# Nanobody mutations against argininosuccinate lyase

The target is argininosuccinate lyase from Alphaproteobacteria, possibly a single domain of it.

Target sequence: MKKLLPAASAAALLAFQAPAFAEDLDFLLVNESSADLVEFNVSPASSDSWEENLLDGGYLAPGYEIGVLIADGATTCVYDIRGGFSDGSEAEDFGLDLCELGEYTFTD

Starting nanobody, numbered sequentially along the chain: QVQLVESGGGLVQPGRSLRLSCAASGYTISGHTMAWYRQAPGKQRELVASITPGNISLYADSVKGRFTISRDNGKNTVYLQMNSLKPEDTAVYYCNVPAEGYWGQGTQVTVSS

All structures and outcomes here are model predictions, and none has been tested experimentally.

## T52Y

The predicted consequence of T52Y, in the binder's CDR2, is weakened binding. Neither the starting design nor this candidate settles into a reliable position on the target, so there are no contacts to explain why the larger, aromatic side chain does worse. The starting design stays.

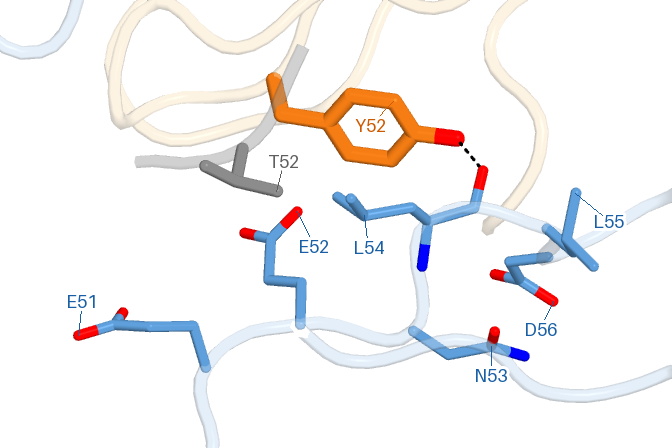
T52Y near target residues E51 to D56, with the old side chain in gray, the new one in orange and target residues in blue. Each close-up shows one of several predicted models, with close polar atoms joined by dashes; the discussion ignores those that don't recur across predictions.

## G54I and Y59I

Predicted binding with G54I and Y59I, both in CDR2, improves greatly. The binder now has a well-defined position on the target. Its I54 packs against target P44, E51 and D72, while its I59 rests on target G67 and forms a backbone-to-backbone hydrogen bond with it.

Isoleucine offers a nonpolar surface that glycine lacks, and its β-branched shape favors an extended backbone, which may help CDR2 lie along a target strand. The mutations arrive together, so neither can take the credit alone. Both are carried forward.

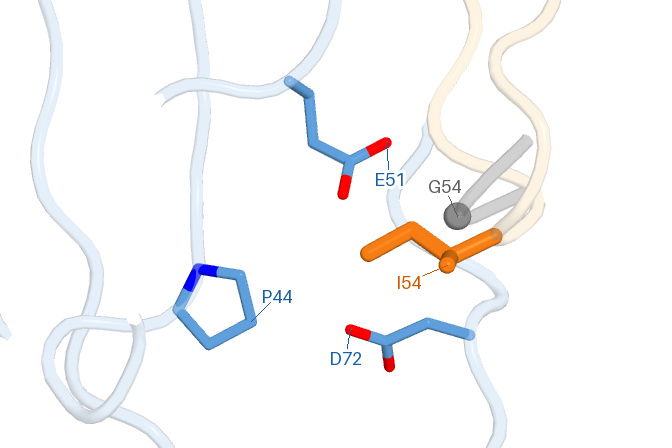
G54I with target P44, E51 and D72.

## S57M and A99S

The model's verdict on S57M in CDR2 and A99S in CDR3 is impaired binding. Binder M57 keeps the backbone hydrogen bond that serine makes with target L69 and adds packing against that residue, but neighboring binder L58 loses touch with target V68. Binder position 99 only grazes target D56, whether it is alanine or serine.

The longer methionine may nudge the CDR2 strand, though its effect cannot be separated from that of A99S. Neither is kept.

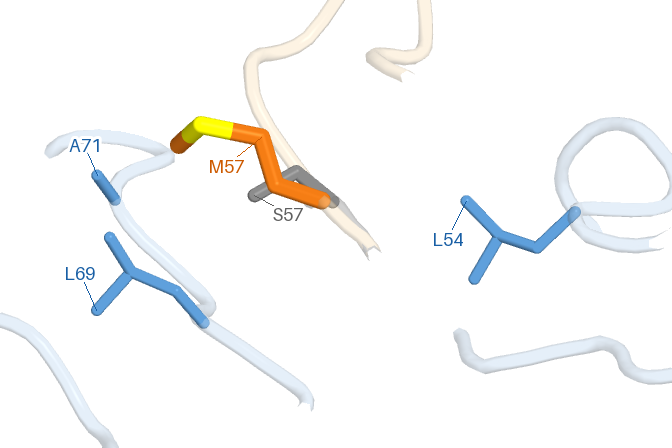
S57M with target L54, L69 and A71.

## S57A

With S57A alone, predicted binding falls far below that of the best design so far. The backbone hydrogen bond to target L69 survives, so the contacts do not explain the drop. Alanine differs from serine only by the missing hydroxyl, which might help hold the shape of CDR2 or suit a partly solvated spot. Serine stays.

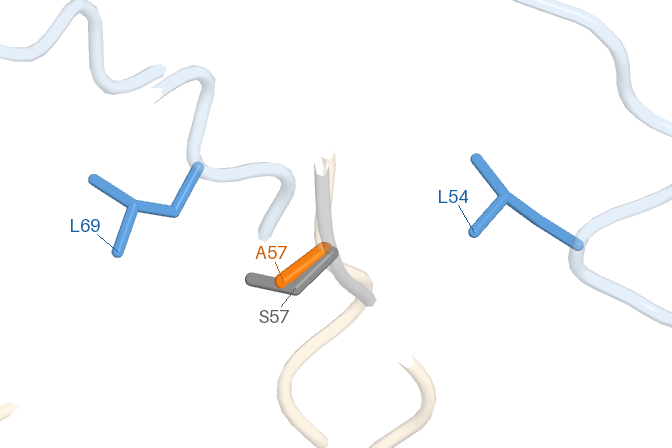
S57A with target L54 and L69.

## N55K and I59V

Following N55K and I59V in CDR2, modelled binding is greatly reduced, and the binder can no longer be placed with confidence. Beforehand, binder N55 and I59 pack against target A71 and G67, respectively, and hydrogen-bond to them backbone to backbone.

These mutations therefore alter both ends of the stretch that pairs with the target. Lysine adds length and charge, while valine removes a little nonpolar surface. Either or both could be responsible, and both are dropped.

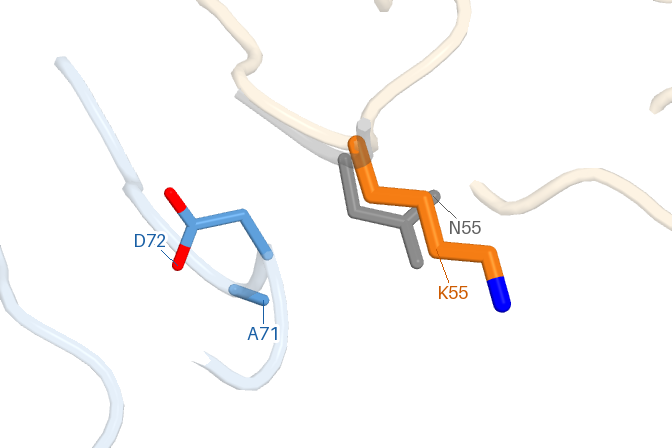
N55K with target A71 and D72.

## H32R and L58I

The expected consequence of H32R in CDR1 and L58I in CDR2 is strengthened binding. Binder H32 hydrogen-bonds to target E52, and R32 turns that contact into a salt bridge. A long, positively charged side chain is a natural partner for this acidic target loop.

Binder I58 keeps leucine's packing against target F40, L54, L55 and I66 but gives up V68. In the binder's framework, L47 gains contact with target L55. The salt bridge is a tempting explanation, but this candidate cannot divide the gain between the mutations. The pair joins the best design so far.

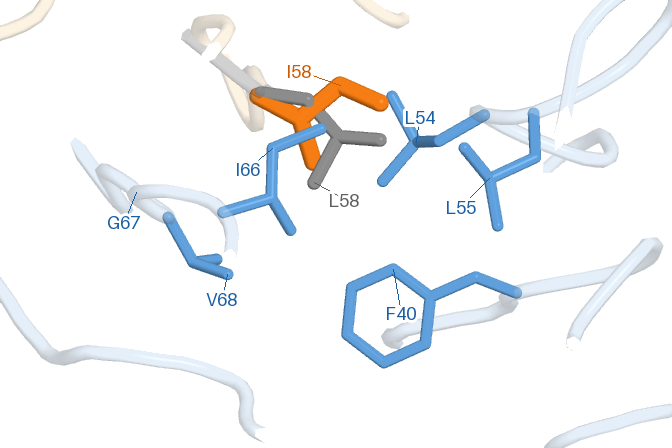
L58I with target F40, L54, L55, I66, G67 and V68.

## S57A and I58L

Computed binding with S57A and I58L worsens sharply. Binder A57 retains the backbone bond to target L69, and the restored L58 reaches target V68 again. Elsewhere, binder Y37 and L47 stop packing against target G57 and L55, and binder T52 loses its hydrogen bond to target E51.

Since S57A is already very costly by itself, this result says little about leucine versus isoleucine at 58. Neither mutation is retained.

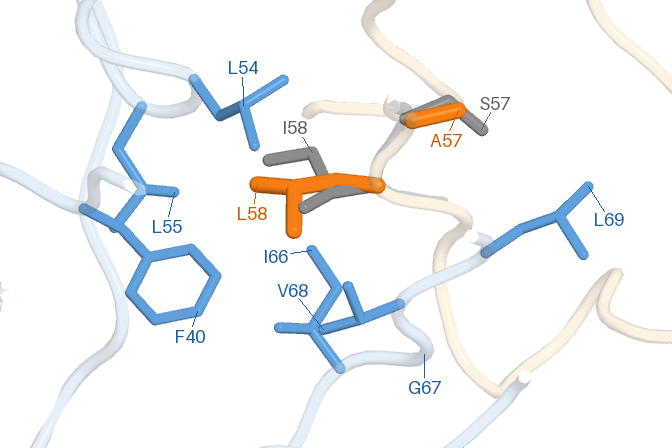
I58L and S57A with target F40, L54, L55 and I66 to L69.

## I51R and S57G

For I51R and S57G, both in CDR2, the model reports severely impaired binding, with no reliable bound arrangement. Before the change, binder I51 only brushes target L54, and binder S57 pairs with the backbone of target L69.

In nanobodies, this isoleucine usually points into the domain's own core, so a charged arginine could disturb the base of CDR2. Glycine may also loosen the strand. Their separate effects are unresolved here, and both are discarded.

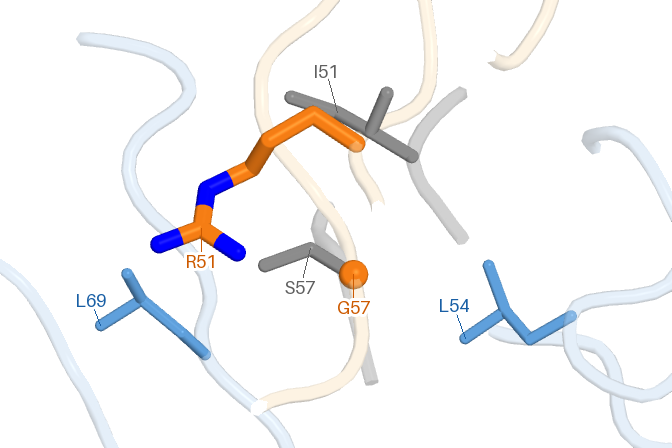
S57G and I51R with target L54 and L69.

## N55Y

N55Y leaves predicted binding much weaker than in the best design so far. Tyrosine keeps both the backbone hydrogen bond and the packing with target A71. The losses are nearby: binder T52 no longer hydrogen-bonds to target E51, and binder I54 no longer packs on target D72.

Asparagine readily adopts the backbone angles of tight turns, so a bulky ring here may reshape the tip of CDR2. N55 stays.

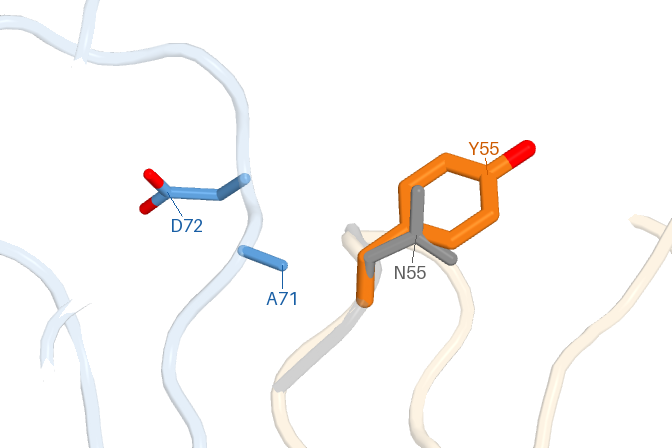
N55Y with target A71 and D72.

## R32Y

Following R32Y, expected binding is reduced. The salt bridge from binder R32 to target E52 gives way to a glancing contact, and binder T52 stops packing against target E51. Tyrosine is large and can donate a hydrogen bond, but it is uncharged. This single mutation supports the idea that positive charge is useful opposite target E52, and arginine is retained.

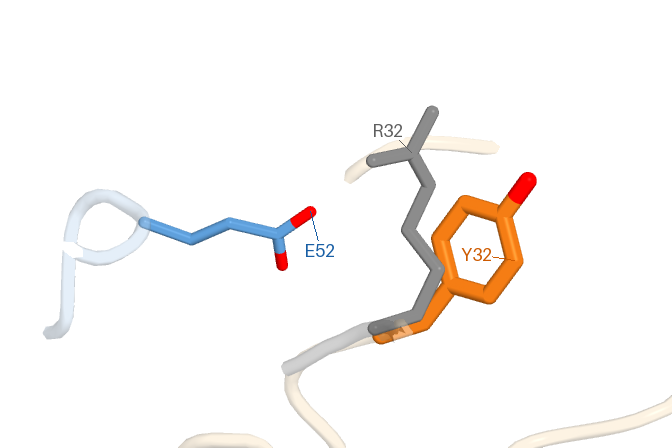
R32Y with target E52.

## S57G

The modelled consequence of S57G on its own is weakened binding. Once again the backbone bond to target L69 persists, although binder I54 loses its packing on target D72. Unlike the candidate that also carries I51R, this one keeps a defined position, which suggests that the arginine contributes to that larger loss.

Methionine, alanine and glycine all preserve the backbone bond, yet every candidate carrying them fares worse. The shared loss of the hydroxyl is a plausible cause, though no direct contact with the target confirms it. Serine remains.

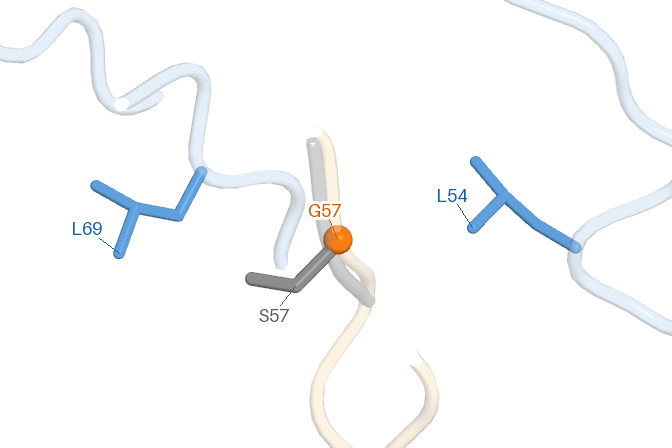
S57G with target L54 and L69.

## I56S

Predicted binding with I56S, in CDR2, worsens greatly, and the complex loses its well-defined arrangement. Binder I56 packs against target V42 and I70, both nonpolar strand residues. Serine is too short and polar to cover them in the same way, so I56 is probably a hydrophobic anchor. It stays in place.

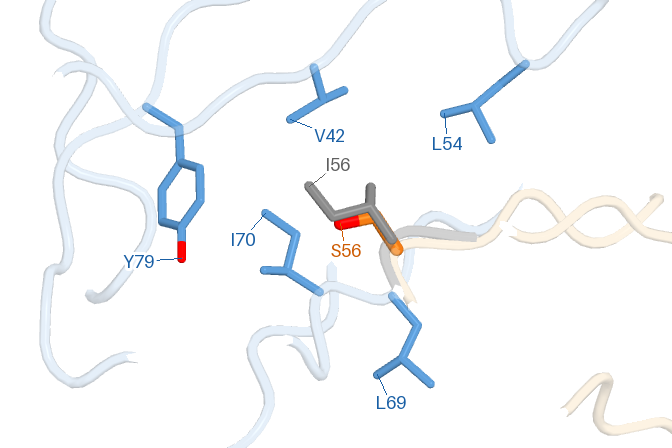
I56S laid onto the earlier design's pose, with target V42, L54, L69, I70 and Y79.

## T52N

The model's output for T52N is improved binding. Binder T52 hydrogen-bonds to target E51 and packs on target E51 and L54, whereas N52 keeps only the L54 packing. Binder Y37, L47 and I54 also lose their packing against target G57, L55 and D72, respectively.

The contacts do not account for this gain, although asparagine might suit the CDR2 turn better. Some of the same contacts disappear in earlier, weaker candidates, which cautions against blaming those outcomes on them alone. T52N is carried forward.

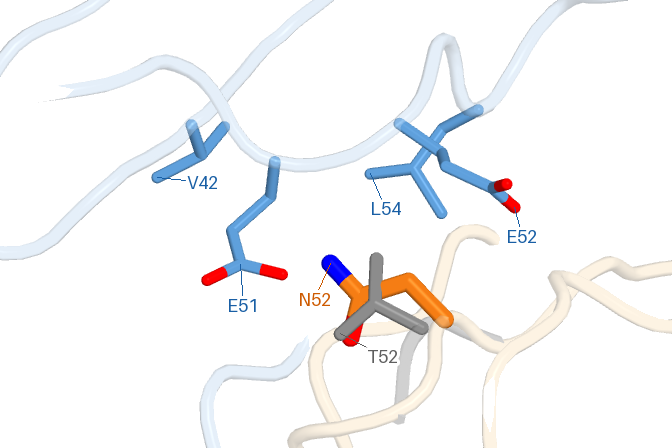
T52N with target V42, E51, E52 and L54.

## P53W and I54T

With P53W and I54T in CDR2, computed binding deteriorates steeply against the best design so far, and no dependable placement remains. Binder P53 makes only light contact with target E51 and E52, while binder I54 packs on target P44 and E51.

Tryptophan replaces a compact, backbone-restraining residue with a very bulky one, and threonine shrinks the nonpolar surface offered to target P44. Either could unsettle the loop tip. Both are rejected.

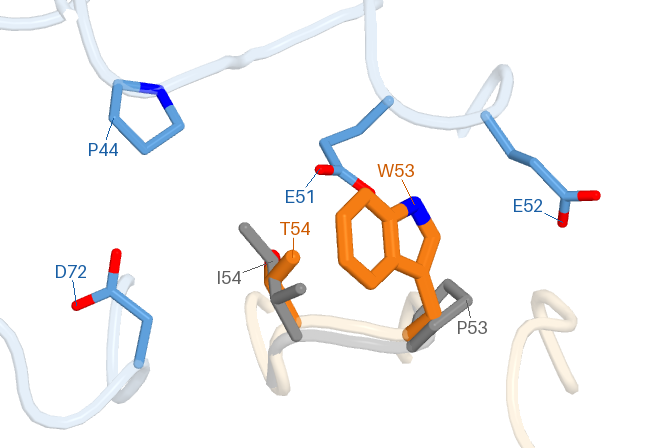
I54T and P53W laid onto the earlier design's pose, with target P44, E51, E52 and D72.

## I58V

Following I58V, predicted binding is essentially unaltered. Valine still packs against target F40, L54 and I66 but no longer reaches target L55, while binder Y37 regains packing on target G57. This hydrophobic patch seems to tolerate a slightly smaller β-branched side chain. With no clear gain, I58 stays.

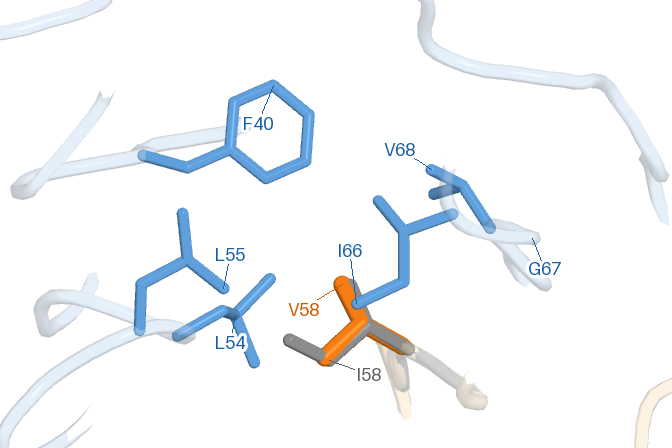
I58V with target F40, L54, L55, I66, G67 and V68.

## T33I and I58Y

The predicted consequence of T33I in CDR1 and I58Y in CDR2 is greatly weakened binding, without a trustworthy bound position. Binder T33 packs on target E52 and hydrogen-bonds to it through both backbone and side chain, and isoleucine has no hydroxyl to continue the side-chain bond.

At binder position 58, tyrosine may be too large or polar for the patch formed by target F40, L54, L55 and I66. The two explanations cannot be separated, and neither mutation is kept.

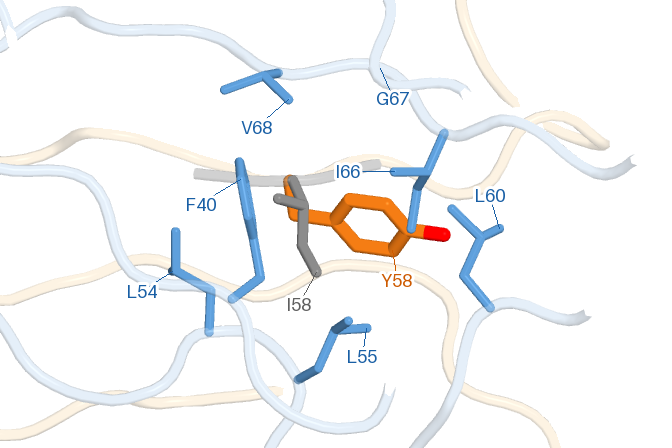
I58Y laid onto the earlier design's pose, with target F40, L54, L55, L60, I66, G67 and V68.

## The best design overall

The best design carries H32R, T52N, G54I, L58I and Y59I. It has a confidently modelled interface and is predicted to bind far better than the starting nanobody.

Final sequence: QVQLVESGGGLVQPGRSLRLSCAASGYTISGRTMAWYRQAPGKQRELVASINPINISIIADSVKGRFTISRDNGKNTVYLQMNSLKPEDTAVYYCNVPAEGYWGQGTQVTVSS

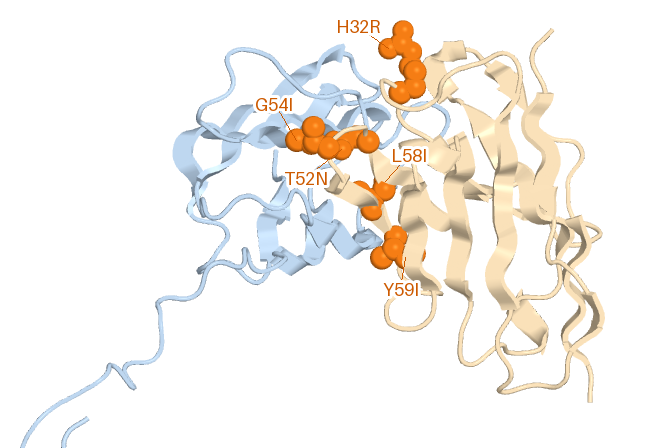
The whole final complex, with the target in pale blue, the binder in pale orange and side chains that differ from the start as orange spheres.

## What this target wants from a binder

The predictions favor a CDR2 that runs alongside the target like an extra β-strand, with binder N55, S57 and I59 bonding to the backbones of target A71, L69 and G67. Side chains still matter here: asparagine is preferred to tyrosine at 55, and serine to alanine or glycine at 57.

Between those positions, the modelled interface calls for aliphatic side chains. Binder I56 covers target V42 and I70, and isoleucine or valine at 58 suits the patch around target F40, L54 and I66. Isoleucines at binder 54 and 59 are supported as a pair, and asparagine is favored over threonine at 52.

Opposite the acidic target E52, the predictions favor a positive charge at binder 32, with T33 supplying hydrogen bonds beside it. Further contacts are never varied: binder Y37 and S50 hydrogen-bond to the backbone of the target loop spanning L54 to G58, binder K64 forms a salt bridge with target D26, and binder P98 packs on target D56. Binder D61 sits near the like-charged target E65, a possible weak spot that remains unexplored.

The clearest things to avoid, according to the predictions, are a small polar residue at binder 56, an aromatic ring at 32 or 55, and losing the serine at 57. Tyrosine at 52 also fares poorly, though only in the starting design. Arginine at 51, tryptophan at 53, isoleucine at 33 and tyrosine at 58 deserve caution, but the evidence against them comes only from paired mutations.